The target was Clp, a CRP-like transcriptional regulator from the Xanthomonadaceae.

Target sequence: MRNADNVNTSHTGGSKDSGSQPVDHRHQGNRILEAKQSGVIPDELLAQLAARGQTRAYAKNEQLIAEGEVSDTLFVLVAGQCKVFTQDERGRELVYNVLKPGELFGELLLDGGVRSASVRATTQVECILIDQALARSMIQSFPAFAELLIFKLIERVRHSTQLIRGLALTDVFARTVALLEREAVVEEGTRVIPAALTQQEIANRVGATREMINHVVGNLVADGFLVRDGRRRFSITRPLPRLG

Starting nanobody (VHH): EVQLVESGGGVVQPGGSLRLSCAASGFTFIFFAMYWYRQAAGIERELIASISNSGDTDYVDSVKGRFTISRDNSENTMYLQMNSLRAEDTGLYYCAKAKLPLAPPGKVWMSDIGVWGQGTLVTVSS

Backbone model:
């Protein structure tokens, strides 16, 4: 129940026969059992995808999607595992996610865009392939399919939003700590934050929202780095931490 | 440097219990989500439990009700209490730290992981 929502997709370019073998003579019902057990795609929708789509097998280490290719194919992983990855400028792989049976991927390119990541089988895999024409037909014929795609997009937006928040906190945290340590004054052997340095003033000086400053200061207080010395002033009890 | 050190693995009979620990150092523990992953032979690591910086938890279905993730921020330590162990729970258990602060529980991409521990082996055998 994990990675359908986290797939960073790309898709297969053009007319593709990427060296995979067509699925052989296995019984249809048995081919989707692993995907059904995942619970990610409703059983009836999965059955419609299996009936209408083309099933293909891929060998371990075979690439299903290449970053940068133009593609019109969506995939449903019905058996095995894949990884979603990109390469840095030195050629090292950055793995975004691992795909398991029941997960749909490749959906971001319904508008004819290019793949933003690569997908490679890490075991022998089977997928249901859904070309753009079939995908559009299924959106029109099965509202549940359209809903599945919308929910995947919503999850990707939520994930991106959380990444942005984490990056922003990392930066704001460092700047806030530096400001607090710079502005603290020693009173009777204790480092005290001047009352004039309110949370709003901190936010103004570091270029952050008051909400983010409340979060940073609140965590510093909760962990004992800042304590109140009286009315609305904070004392620094020990050197303020690095976020990490 | 950031370090995660797992301990508490071992051999147990089916139905038994184990408690794993992950001692963390080199970063501000309280801001980061922490994770337990499990790797059985021949397959990729899978996320089994997560705990956010604020203590919110999530579990995969196969361990819900049997495993409990927790954290002690004063000791920079995360735990996994594993009860009612089964043969399929056998594997190498990894502690992992989120790359960025404030990650929510569950729904973790591999690229969301910043640091891995070395793993501790759990064997459930009759």

The site on Clp took in a strand at L94–V98, a helical surface from E155 to F173, another around H215–D223, and the C-terminal L243 and G244. The nanobody's CDR3 lay across the strand and the first helical surface, while CDR1 reached toward the second and the C-terminus. Both chains are numbered sequentially, without an antibody numbering scheme. Every structure here was predicted, and every outcome reflects a computed assessment of the interface rather than a measurement.

## Candidate 1: W109R and M110L

With W109R and M110L in CDR3, the nanobody was predicted to bind far more weakly than the starting design, which remained the template, or best design so far. W109 had rested against Clp's Y96, N97 and H159, while M110 lay along the target strand, hydrogen-bonded backbone to backbone with Y96. The variant could not be placed reliably. Trading a broad aromatic ring for a flexible cation may have hurt, but the two edits were not separated.

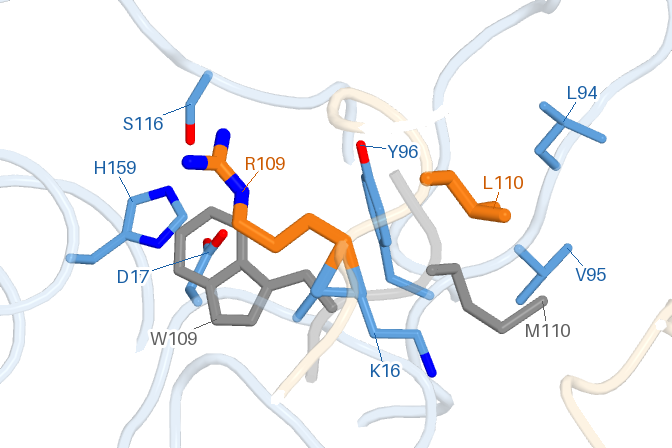
W109R and M110L, with old side chains in gray, new ones in orange, and Clp residues including V95, Y96 and H159 in blue. Only one of the repeated predictions is pictured each time, with dashes for its possible hydrogen bonds; the text goes by what most predictions agree on, which may be fewer bonds.

## Candidate 2: L102R and P104S

Pairing L102R with P104S gave much weaker predicted binding and no dependable pose. In the template, L102 touched Clp's L169 and P104 touched Clp's Q162. Arginine put a charge at a hydrophobic contact and serine removed proline's backbone constraint, so either could have unsettled CDR3.

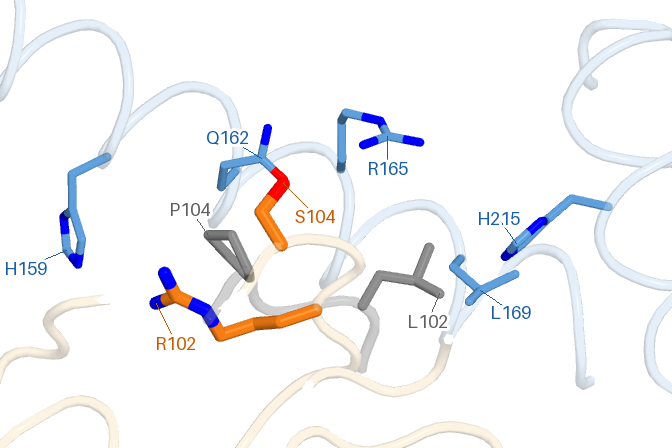
L102R and P104S overlaid on the template's pose, near Clp's Q162, R165 and L169.

## Candidate 3: D112S

The single edit D112S left the nanobody predicted to bind far more weakly. This CDR3 aspartate had sat against Clp's H159 and hydrogen-bonded to it. Serine is shorter and uncharged and probably could not hold the histidine as well, though the variant's placement was too uncertain to confirm that.

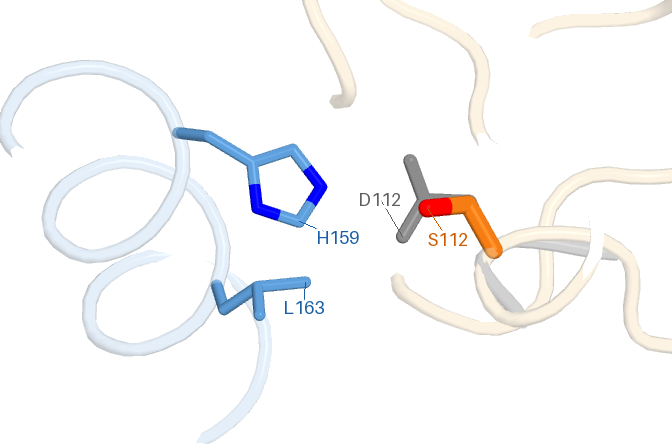
D112S overlaid on the template's pose, beside Clp's H159 and L163.

## Candidate 4: T28A

The CDR1 variant T28A was predicted to bind more tightly and became the template. Threonine's side chain had hydrogen-bonded to the backbone of Clp's R242 and L243. Alanine gave that up but kept its main-chain hydrogen bond and packing with L243, while framework E44 lost contact with Clp's V98. These losses do not explain the gain, but the hydroxyl was evidently dispensable.

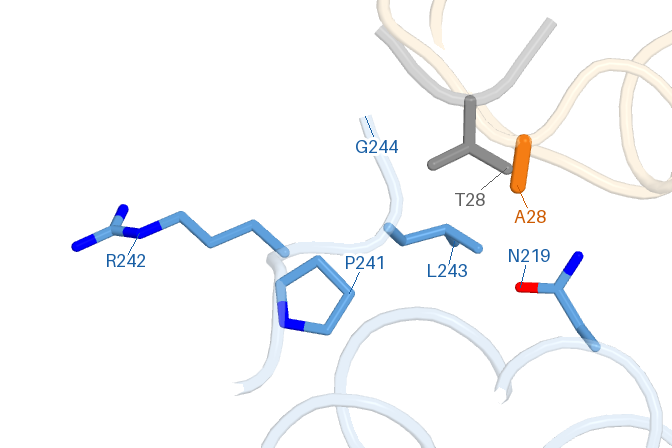
T28A beside Clp's R242, L243 and G244.

## Candidate 5: L102F and M110S

L102F and M110S together weakened predicted binding sharply, leaving no trustworthy model of the complex. L102 had met Clp's L169, and M110 had contacted Y96 and N97 on the target strand. Phenylalanine may have been too bulky for the first position, or serine too small and polar for the second.

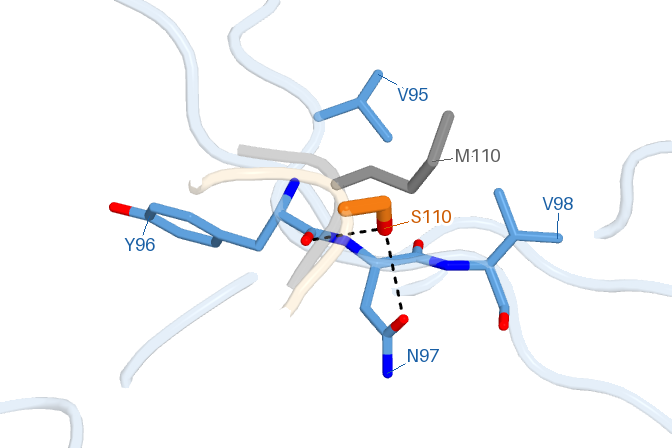
M110S along Clp's V95, Y96, N97 and V98.

## Candidate 6: G106R and K107N

Carrying G106R and K107N in CDR3, this candidate was predicted to bind more tightly, and both edits entered the template. Neither glycine nor arginine at 106 made a persistent target contact. K107 had only grazed Clp's E103 and E155, whereas N107 settled against E155 and hydrogen-bonded to its backbone. Framework E44 also regained Clp's V98 and formed a backbone hydrogen bond to Clp's Q81. The short amide plausibly fitted better than lysine, although replacing glycine could also have stiffened the loop.

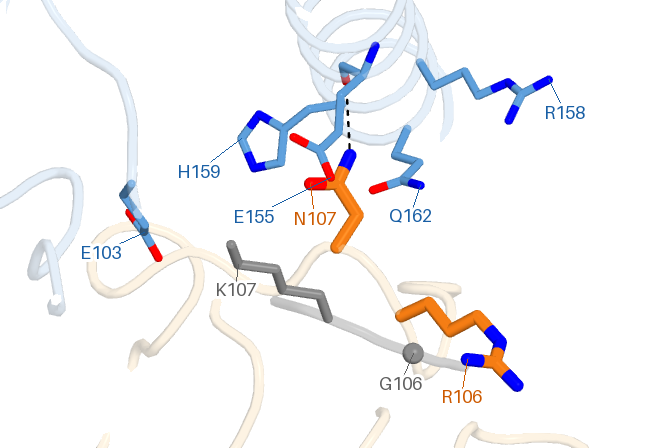
G106R and K107N with Clp's E103, E155, R158 and H159.

## Candidate 7: I30K and M110K

Introducing I30K and M110K produced a nanobody predicted to bind more weakly. Locally, little suffered: K30 made fuller contact with Clp's N219 than isoleucine had, and K110 kept methionine's contacts with Clp's V95 and Y96. Farther away, L102 picked up Clp's R165, but E44 lost its hold on Clp's Q81, V98 and T122. A charge beside the strand may have shifted the framework, though neither lysine was tested alone.

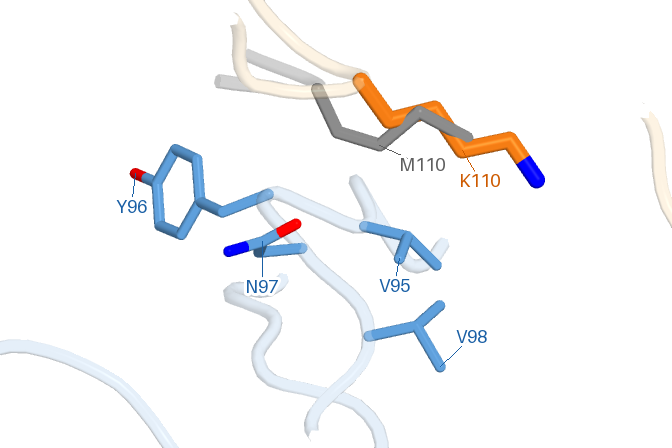
M110K beside Clp's strand from V95 to V98.

## Candidate 8: F31L and L100Y

Predicted binding was far weaker with F31L and L100Y, and the pose was uncertain. F31 in CDR1 had touched Clp's L169, N219 and L243, while L100 in CDR3 nestled among Clp's L163, G166 and L167. A helical glycine flanked by leucines offers a shallow hydrophobic hollow, which tyrosine may have overfilled, but this pair alone could not assign the loss.

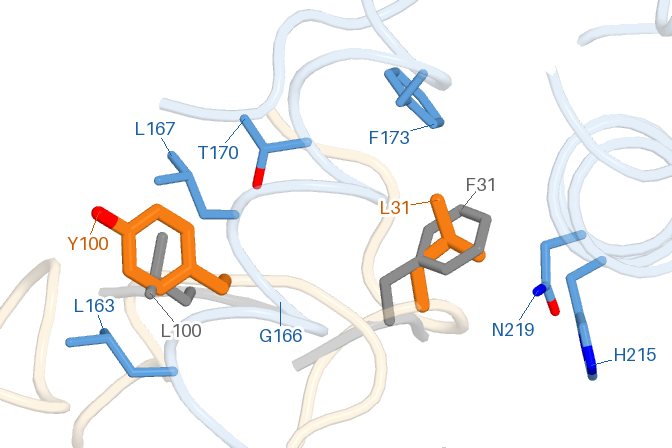
F31L and L100Y with Clp's L163, G166, L167, F173 and N219.

## Candidate 9: L102N and D112E

The combination of L102N and D112E was predicted to bind more weakly. N102 exchanged leucine's contact with Clp's L169 for hydrogen bonds to Clp's Q162 and H215. E112 preserved the hydrogen bond to Clp's H159 and also reached its L163. Neighbouring CDR3 contacts rearranged, with P104 and R106 engaging that histidine as W109 left it. The new polar interactions apparently did not repay the lost packing.

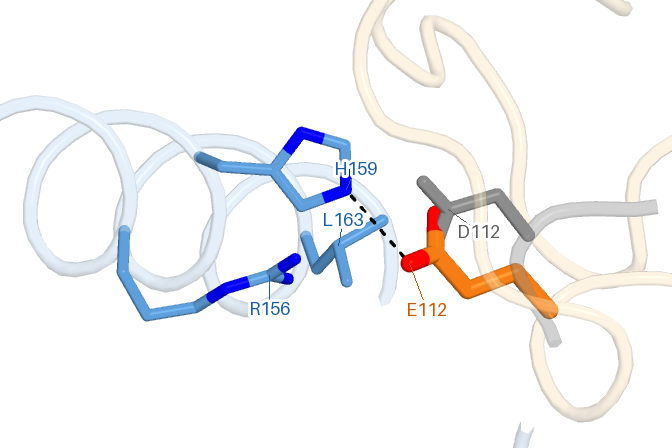
D112E near Clp's R156, H159 and L163.

## Candidate 10: R106K

R106K left predicted binding essentially unchanged, and the template kept its arginine. Neither side chain engaged Clp consistently, so swapping one long cation for another probably had little to disturb.

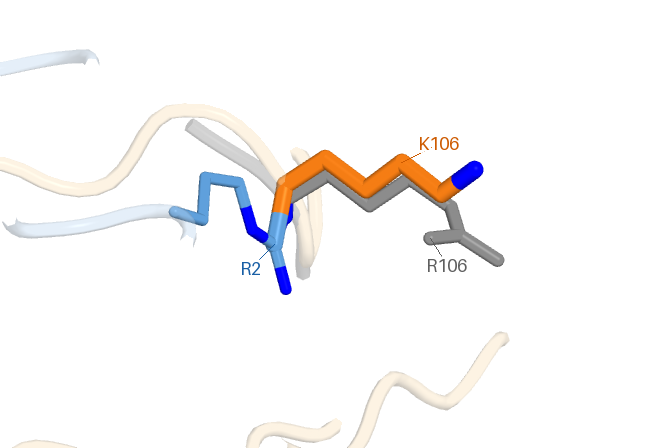
R106K shown with Clp's R2.

## Candidate 11: F32S and W109Y

A nanobody bearing F32S and W109Y was predicted to bind much more weakly. F32 had covered Clp's L243 and G244, whereas serine found no lasting partner. Y109 retained tryptophan's contacts with Clp's N97 and H159 but no longer reached Y96. Hydrogen bonds from the nanobody's A28, N107 and S111 to the backbone of Clp's L243, E155 and V95, respectively, also disappeared. Despite some new packing by A28 and F31, shrinking both aromatics seems to have loosened both loops.

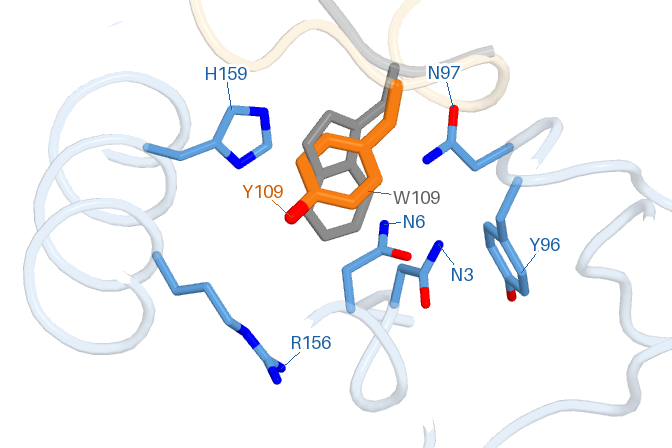
W109Y among Clp's Y96, N97, R156 and H159.

## Candidate 12: I30R and F31L

With I30R and F31L, the nanobody was predicted to bind far more tightly, and this became the template. Where I30 had merely brushed Clp's N219, R30 extended along N219 and A222 to form a salt bridge with Clp's D223. L31 kept phenylalanine's contacts with Clp's N219 and L243 and traded L169 for F173 and H215. L102 also gained Clp's R165 and H215, and F27 replaced F32 against Clp's G244.

Arginine's reach and charge suit this helix, and the smaller leucine may have let CDR1 seat more closely, but the credit belongs to the pair. The tolerance of F31L here made L100Y the likelier problem in candidate 8.

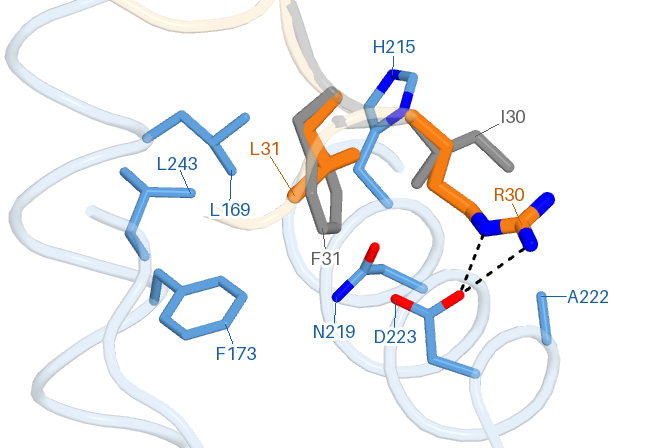
I30R and F31L with Clp's F173, H215, N219, A222 and D223.

## Candidate 13: L100A and M110E

L100A with M110E made predicted binding far weaker, and no reliable pose emerged. L100 had occupied the hollow at Clp's L163, G166 and L167, which alanine would probably leave underfilled. M110 had lain against Clp's V95 and V98, unpromising neighbours for a carboxylate. Either change could account for the loss.

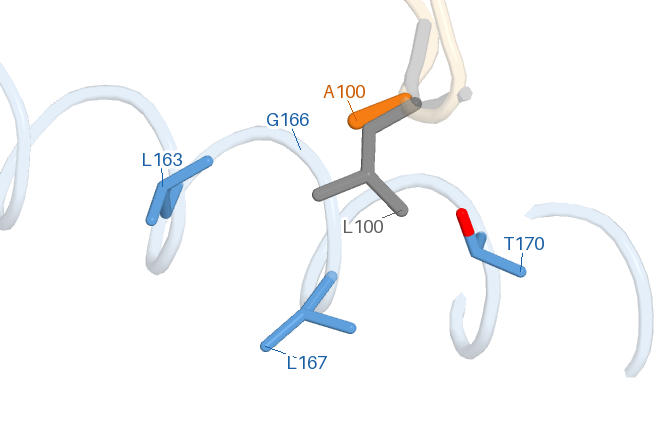
L100A overlaid on the template's pose, with Clp's L163, G166, L167 and T170.

## Candidate 14: P101T

On its own, P101T yielded a nanobody predicted to bind far more weakly. The proline had fitted against Clp's G166, L169 and L243, bridging the helix and the C-terminus. The variant's pose was unresolved, but threonine presumably reproduced neither the ring's compact nonpolar surface nor its restraint on CDR3.

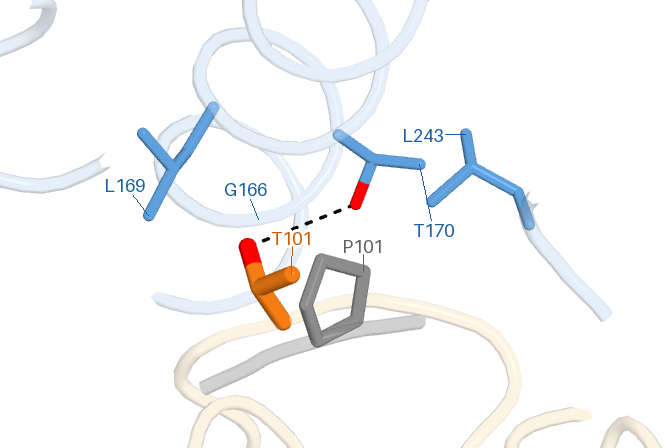
P101T beside Clp's G166, L169, T170 and L243.

## Candidate 15: K97L and N107K

After K97L and N107K, predicted binding was much weaker and the complex could not be modelled with confidence. The nanobody's K97 had only skimmed Clp's G244, while N107 had hydrogen-bonded to the backbone of Clp's E155. A cost for restoring lysine at 107 would agree with candidate 6, but K97, at the base of CDR3, may also have supported the loop's shape.

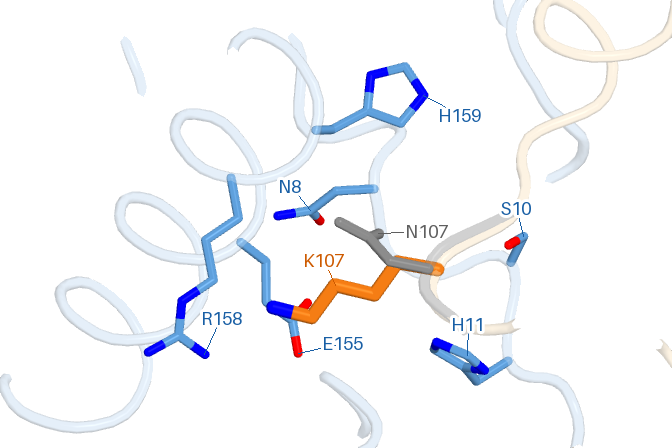
N107K overlaid on the template's pose, near Clp's E155, R158 and H159.

## Candidate 16: M110F

The M110F variant was predicted to bind about as tightly as the template, which retained methionine. Phenylalanine lost contact with Clp's V98 but still touched V95 and kept the main-chain hydrogen bonds to Y96 and N97. Backbone pairing may therefore have mattered more here than the exact shape of the hydrophobic side chain.

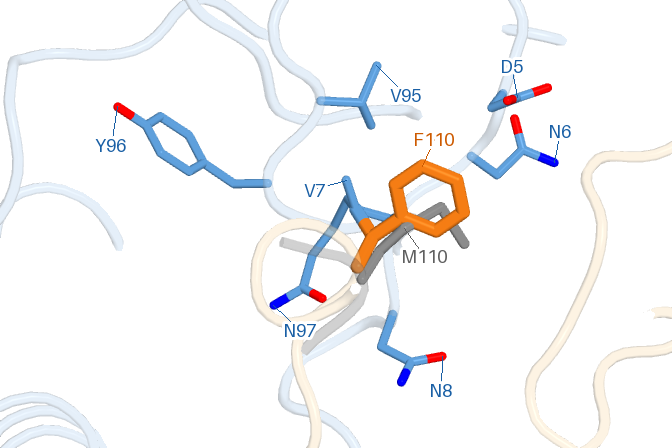
M110F with Clp's V7, N8, V95, Y96 and N97.

## The final design and what Clp favored

Candidate 12 was the best overall. It carried T28A, I30R, F31L, G106R and K107N, had a confidently modelled interface, and was predicted to bind far more tightly than the start.

Final sequence: EVQLVESGGGVVQPGGSLRLSCAASGFAFRLFAMYWYRQAAGIERELIASISNSGDTDYVDSVKGRFTISRDNSENTMYLQMNSLRAEDTGLYYCAKAKLPLAPPRNVWMSDIGVWGQGTLVTVSS

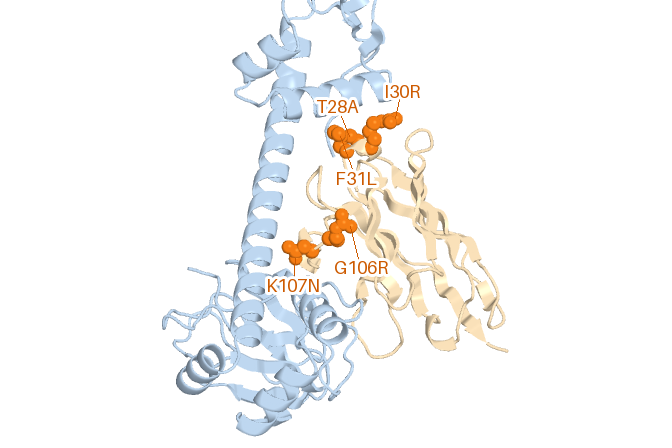
The whole final complex, with Clp in pale blue, the nanobody in pale orange, and side chains that differ from the start as orange spheres.

In CDR3, the predictions favored compact nonpolar residues, L100, P101 and L102, against Clp's helical surface around G166 and L169. They also favored aspartate at 112 and tryptophan at 109 beside Clp's H159, and asparagine at 107 for the backbone of Clp's E155. Nanobody positions 110 and 111 paired with the target strand through their main chain, with methionine or phenylalanine equally acceptable at 110.

In CDR1, the preferred combination was alanine at 28, arginine at 30 reaching Clp's D223, and hydrophobic residues at 31 and 32 against Clp's L243. The clearest edits to avoid were P101T and D112S, each sufficient for a large predicted loss. Paired edits argued more tentatively against resizing L100, replacing L102, shrinking F32 or W109, or placing a charged or small polar side chain at 110.